Mutations in a minibinder against pantothenate synthetase

The target was pantothenate synthetase from Actinomycetes.

Target sequence: MGVPRVLTTVRAFRAALRQRVDQLPAQQPLVSLVPTMGALHSGHAALLKAARASGDLLAASVFVNPLQFNDAEDYRHYPRQLEQDLELLAEHEVDLVFAPALEEMYPDYPQGPLVRVATGALGRRWEGKSRPGHFDGVATVVTKLFTIMAPPAPARLEAWFGAKDAEQVAVIRRMVADLHLPVGIRTVPTVRDENGLALSSRNQRLGPEDYDAALHLNRALSALAARAESGRALDVPGLRAELAQAKGLELDYLVVADPLSLEELRPGRGALGEDGVLRDPRGGNAASFSSEAGESGGILAAVRSEAPAALALIAARVGPVRLIDNMELRTPSDAPRSQPLPRD

Starting binder: MKKLSVVFVFDEEKSEEEREAVADDIIKLFKEKGFDYEKEDFHGGIMIRISNPENGKAVFLIFIRADSIYVLFNDEEFKKELKEIAEKFGAKEE

Here is the predicted structure of the unmutated complex.
Amino acid sequence: MGVPRVLTTVRAFRAALRQRVDQLPAQQPLVSLVPTMGALHSGHAALLKAARASGDLLAASVFVNPLQFNDAEDYRHYPRQLEQDLELLAEHEVDLVFAPALEEMYPDYPQGPLVRVATGALGRRWEGKSRPGHFDGVATVVTKLFTIMAPPAPARLEAWFGAKDAEQVAVIRRMVADLHLPVGIRTVPTVRDENGLALSSRNQRLGPEDYDAALHLNRALSALAARAESGRALDVPGLRAELAQAKGLELDYLVVADPLSLEELRPGRGALGEDGVLRDPRGGNAASFSSEAGESGGILAAVRSEAPAALALIAARVGPVRLIDNMELRTPSDAPRSQPLPRD
Amino acid sequence: MKKLSVVFVFDEEKSEEEREAVADDIIKLFKEKGFDYEKEDFHGGIMIRISNPENGKAVFLIFIRADSIYVLFNDEEFKKELKEIAEKFGAKEE
């Protein structure tokens, strides 16, 4: 087990990355990146484990990004524990760590950076509505990290994010598509307890009755996932009606959205048919991407092919807390041997 | 989880000159043992990377800040010597 090499400047990081990539035996080495703000925990450990297994070289970044904080006090008090973070990174055999100072990333902060990445309506939907400017800050720093930490050709870059942050993942996937960034976006599934509740520190504020009410979030998402996988109509309005009657839960939203726009899918648009059935991009989306419209190697096609057919997003107040959760919706295989599941 | 670190906390904050003196003693220790080293400024402190000269892999990562010495290492080899250096400068193992 080795201690990761820590680089604090863009120049030093790029030099170390080139040196390490040149030493790899693969013809097209894969660099796996885990971007972080530090204060690492078990969720980051899951990311690092998956990224270590995937790439030929594992890099992480540790940088507390002021642009994605709505409150200066939250930024100022955000934990900075780089030495402890490096202990976790070493445990997962991270090869390179990019840990820049604020001035390295943003030399004219707070006036700069003058050029930023704007997410537009995408960054204002769902959770972005309550956190103005947050996803613009995320898009700006992630674009910078991707350009700083990209290996030279023919090496490839992929970046790992937790599925728990599904809206952030959607923003980043669309950013990659819109800006033609040559980066694969990978996710690690949300960790859940035995009843399906996503693990979160906020769960500790739930008493037994609140906990039982919170299970409705996962049940609704699981119903959508099961309907999608079996080729059944999703029936989001029916699930909303059920949740409106659930005791102890105040629904904010339940939506099935396009993973690249975060727009709610409507019957007859995108992946959602007039009959309310979600259809596999391989069956329908691949046809809409016809070889005449775009070559199979295009960056947009690659980003779309890595995205789920849809994202189910839910937010609800349960007792003293507001909980959010999500699930990627997948469709049946397009293989000829696939059989429809029995219908209820 | 395997413990990978030890922290020595100074009895009072150290000046830049005092932190450099701590770094010099640590570097001397590892040079005498045949290791390579790199030293750099790091977020307002000093970072020292100790590496195996045969393969270039880092063996220890050491951070010297105004209030502490943080040592990340593969095993506990040299912990006694590092503790002696830390104690020379008024630090105690946390």

All structures and outcomes here are computed predictions, untested by experiment.

The first step introduced Phe63Asp into the binder, and predicted affinity fell sharply. Phe63, on strand 4, had rested against target Glu83 and Leu86, whereas the variant could not be placed reliably. Aspartate probably both removed a hydrophobic surface and repelled the glutamate.

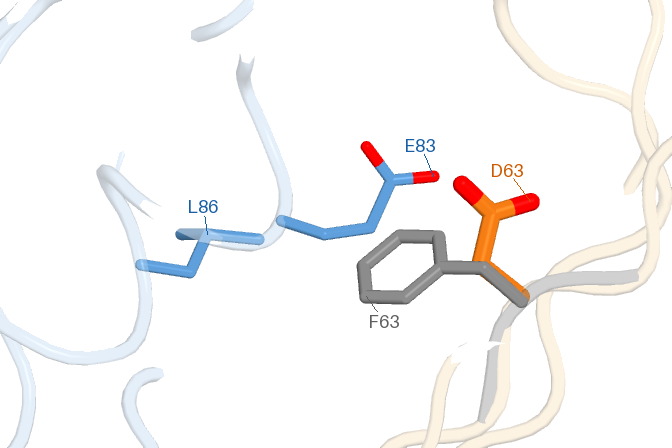
Phe63Asp overlaid on the earlier pose, with the old side chain gray, the new one orange, and target Glu83 and Leu86 blue. Each close-up shows one of several predicted models, with close polar atoms joined by dashes; only those that persist from model to model count as bonds in the text.

Given Ala58Val and Tyr70Phe, the model expected greatly improved binding, and this variant became the current lead. In a binder loop, Val58 kept alanine's contact with target Val3 and also reached Arg5. On strand 5, Phe70 gave up tyrosine's contact with target Gln84 and hydrogen bond to Glu87, lying against Glu83 and Glu87. Better nonpolar packing may have outweighed the lost bond, but neither mutation was tested alone.

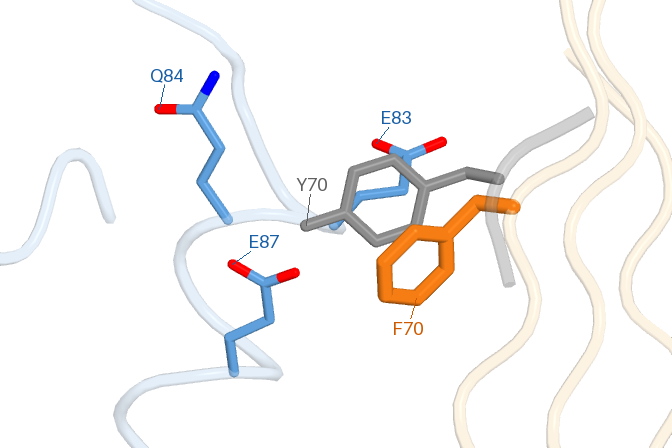
Tyr70Phe beside target Glu83, Gln84 and Glu87.

Under Leu61Ile and Phe70Tyr, interaction was predicted to be strongly disfavoured. Binder residue 61, on strand 4, traded target Val6 and Leu86 for Val3, while Tyr70 regained its hydrogen bond to target Glu87. Restoring a hydrogen bond thus did not guarantee a better design.

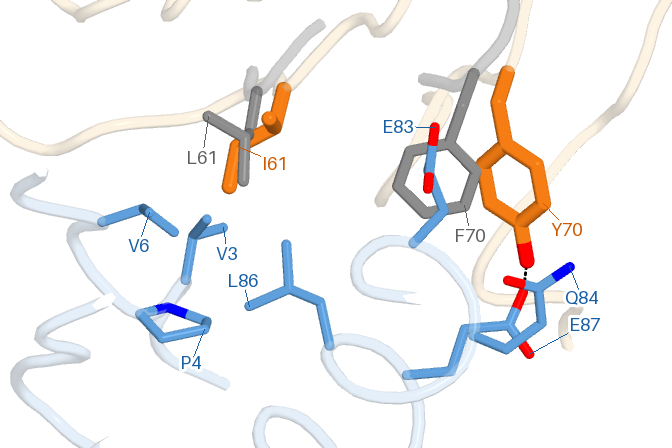
Leu61Ile and Phe70Tyr with target Val3, Val6, Glu83, Leu86 and Glu87.

With Phe70Ile and Phe73Tyr introduced, computed affinity dropped steeply, and no dependable pose emerged. The binder's loop residue Phe73 had only grazed target Val3, so losing the ring against target Glu83 and Glu87 seemed the likelier cause.

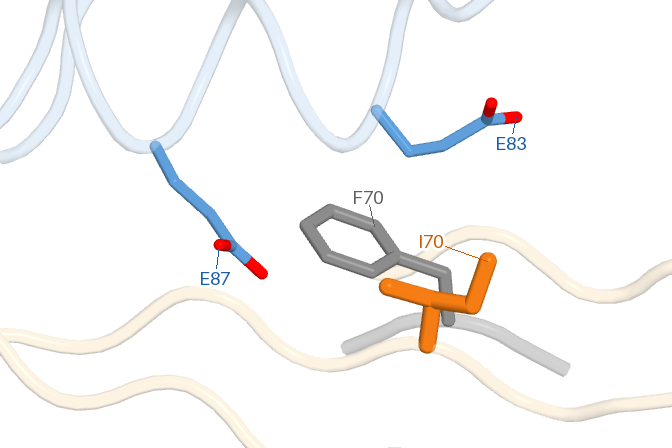
Phe70Ile near target Glu83 and Glu87.

Given Phe63Lys and Phe73Met, the model expected much weaker binding and could not settle on a pose. In the current lead, Phe63 covered target Leu82, Glu83 and Leu86. Lysine could complement the glutamate's charge, but was presumably a poor partner for the leucines.

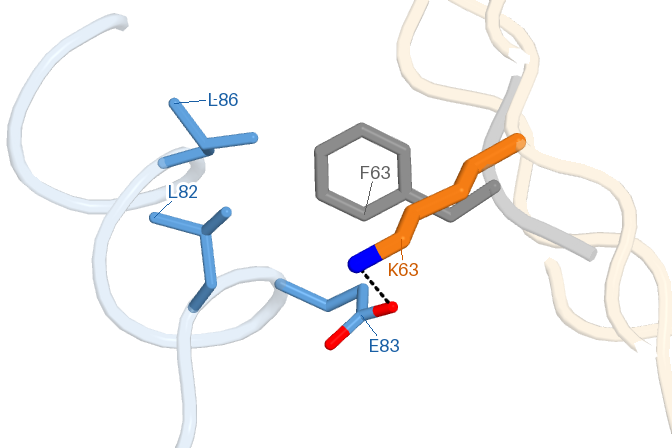
Phe63Lys with target Leu82, Glu83 and Leu86.

Under Ser5His, on strand 1, the modelled interaction was disfavoured. Serine and histidine both touched target Glu87 and hydrogen-bonded to it, so the contacts did not explain the loss.

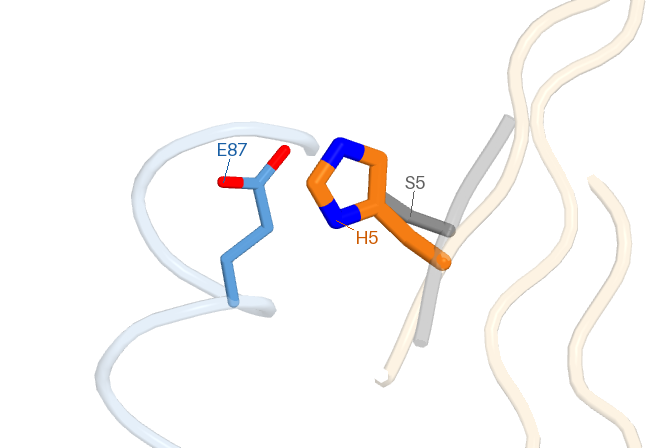
Ser5His beside target Glu87.

The next step introduced Met1Lys and Leu72Phe, and predicted affinity fell a long way. Binder residue 1 made no lasting contact in either form. On strand 5, Phe72 retained leucine's contacts with target Pro4, Leu86 and Ala90 and added Val3 and Glu87, while binder Phe70 lost Glu87. The larger ring may have crowded its neighbours.

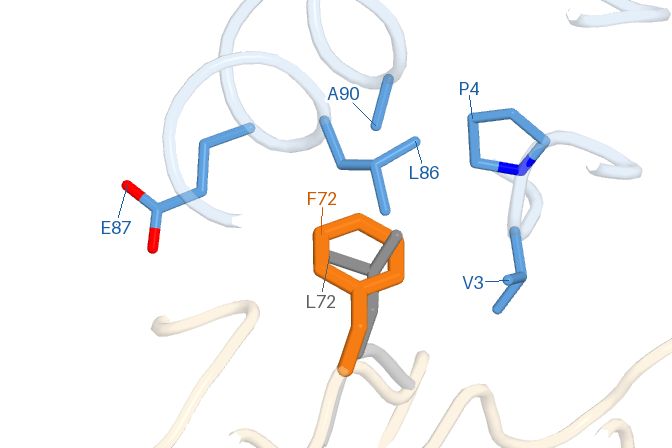
Leu72Phe among target Val3, Pro4, Leu86, Glu87 and Ala90.

Given Phe63His and Phe70Glu, expected binding was greatly diminished, with no trustworthy pose. Both phenyl rings over target Glu83 gave way to more polar groups, probably sacrificing packing while bringing a negative charge toward target Glu83 and Glu87.

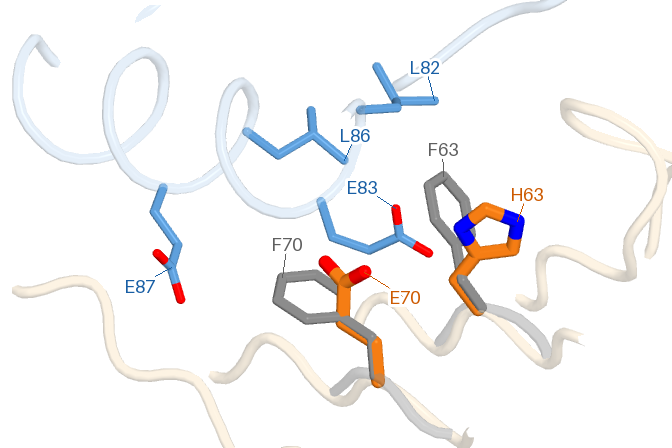
Phe63His and Phe70Glu overlaid on the earlier pose, with target Leu82, Glu83, Leu86 and Glu87.

Under Arg49Ala and Phe63Gln, the computed interaction was heavily disfavoured. On strand 3, alanine removed a positive charge from beside target Arg5, but also lost the hydrogen bond to the backbone of target Val6. Gln63 only brushed target Glu83, losing both leucine contacts. Either mutation could have contributed.

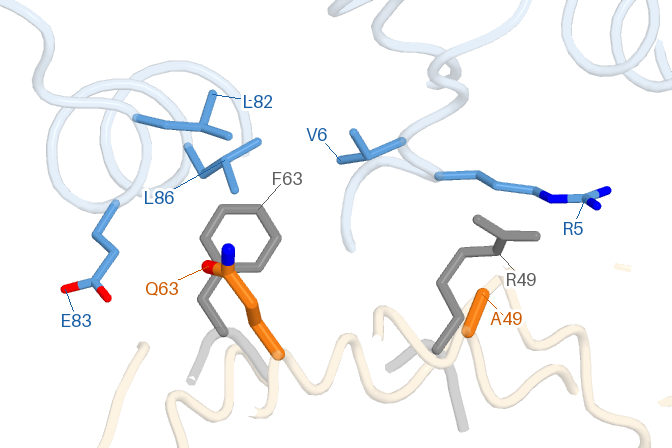
Arg49Ala and Phe63Gln with target Arg5, Val6, Leu82, Glu83 and Leu86.

With Ile62Leu introduced on strand 4, predicted affinity held roughly steady, and the mutation was not kept. Neither side chain consistently touched the target. Side chains alternate faces along a strand, so this one probably pointed away, between the contacting binder residues 61 and 63.

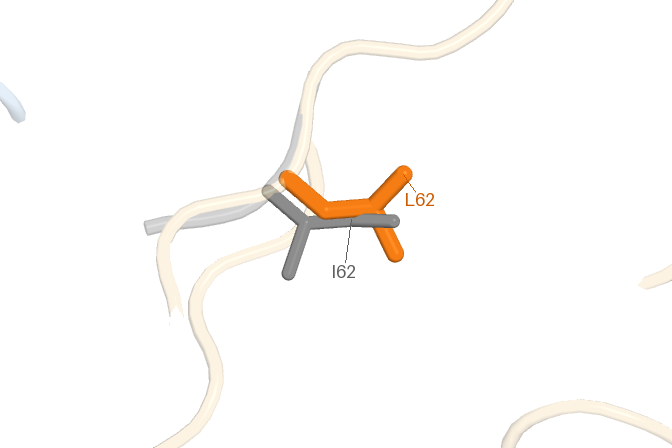
Ile62Leu, with no target residue near enough to draw.

Given Arg49His, the model expected much improved binding, and the mutation joined the current lead. Arginine had hydrogen-bonded to the backbone of target Val6 while holding its charge near target Arg5. Histidine kept that bond and nestled against both residues. Being mostly neutral, it probably relieved the repulsion without surrendering the contact that alanine had lost.

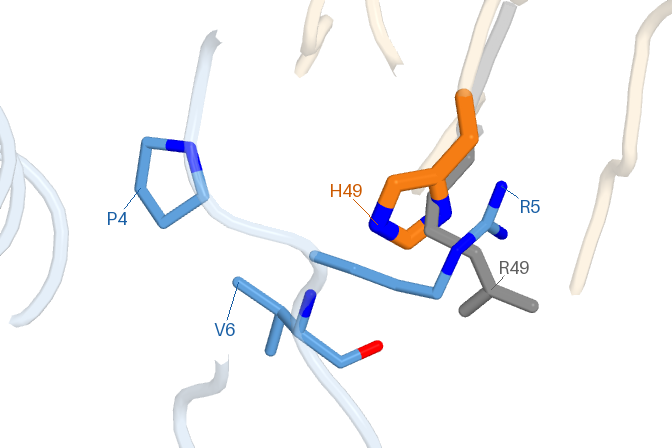
Arg49His beside target Pro4, Arg5 and Val6.

Under the loop mutations Phe73Ser and Asn74Arg, interaction was predicted to be favoured, and both were carried forward. Ser73, like phenylalanine, scarcely reached target Val3. Asn74 had hydrogen-bonded to the backbone of target Met1, whereas Arg74 lay against that residue and bonded to the backbones of target Gly2 and Ala90. Binder Leu4 and Ser5 also gained backbone hydrogen bonds to target Glu87. Arginine's reach plausibly helped, although this step did not isolate it.

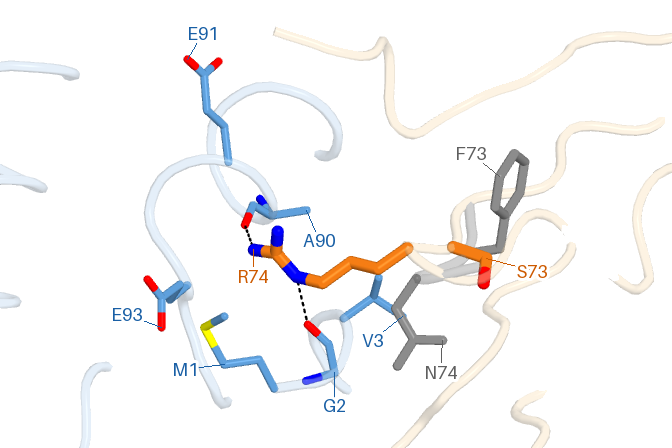
Phe73Ser and Asn74Arg with target Met1, Gly2, Val3 and Ala90.

With His49Arg and Leu61Ile introduced, modelled affinity fell below that of the current lead. Arginine returned a positive charge to the vicinity of target Arg5, which lost its hydrogen bond with binder Ser51. Ile61 kept target Leu86 but exchanged Val6 for Val3. Repulsion, altered packing or both could have been responsible.

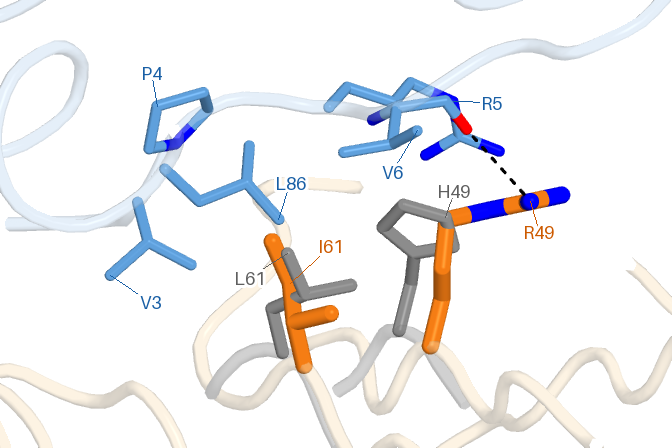
His49Arg and Leu61Ile with target Val3, Arg5, Val6 and Leu86.

Given His43Lys and Val58Ile, expected binding was essentially unaltered, and the current lead stood. Ile58 reproduced valine's backbone hydrogen bond with target Val3 and its packing against Val3 and Arg5. The binder's loop residue His43 had leaned on target Ala101, while lysine merely skimmed Pro100 and Ala101. Both positions appeared tolerant, unless opposing effects cancelled.

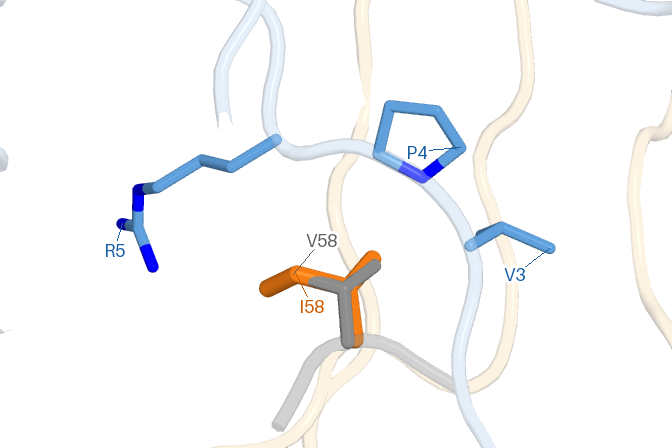
Val58Ile beside target Val3, Pro4 and Arg5.

Under Met47Gln and His49Arg, the predicted interaction was disfavoured. Met47, on strand 3, had packed against target Val6, which the more polar glutamine hardly reached. Arg49 again sat near target Arg5, and binder Ser51 again lost its bond there. This fitted charge repulsion, though poorer packing may have shared the blame.

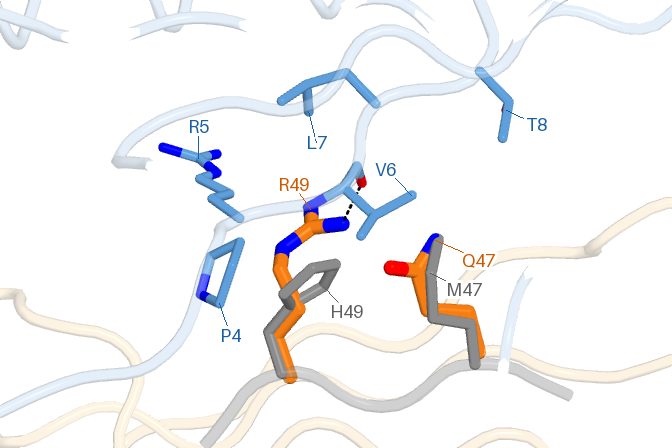
Met47Gln and His49Arg with target Arg5, Val6 and Thr8.

The best design overall carried Arg49His, Ala58Val, Tyr70Phe, Phe73Ser and Asn74Arg. It had a confidently modelled interface and was predicted to bind far better than the starting binder.

Its sequence: MKKLSVVFVFDEEKSEEEREAVADDIIKLFKEKGFDYEKEDFHGGIMIHISNPENGKVVFLIFIRADSIFVLSRDEEFKKELKEIAEKFGAKEE

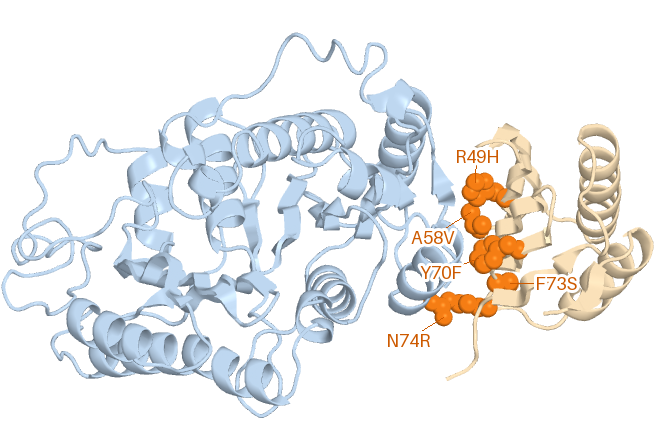
The final complex, with the target pale blue, the binder pale orange and the side chains that differ from the start as orange spheres.

Against the target's helical residues Leu82, Glu83, Leu86 and Ala90, the predictions favoured a well-fitted hydrophobic surface: phenylalanine at binder positions 63 and 70, and leucine at 61 and 72. Polar contacts accompanied it, with binder Ser5 hydrogen-bonding to target Glu87 and binder Arg65, which was never varied, forming a salt bridge with target Glu83.

Along the target's N-terminal segment, they favoured a branched hydrophobic residue at binder position 58, methionine at 47 and, most clearly, a largely neutral hydrogen-bonding histidine at 49. Arginine at 74, tested alongside serine at 73, supplied further bonds to the target backbone, and the unchanged binder Glu38 paired with target Arg5.

The predictions argued against polar or charged replacements at binder position 63, arginine at 49 and histidine at 5. Less certainly, because these came paired with other mutations, they also discouraged replacing Phe70, enlarging Leu72, or placing isoleucine at 61 or glutamine at 47.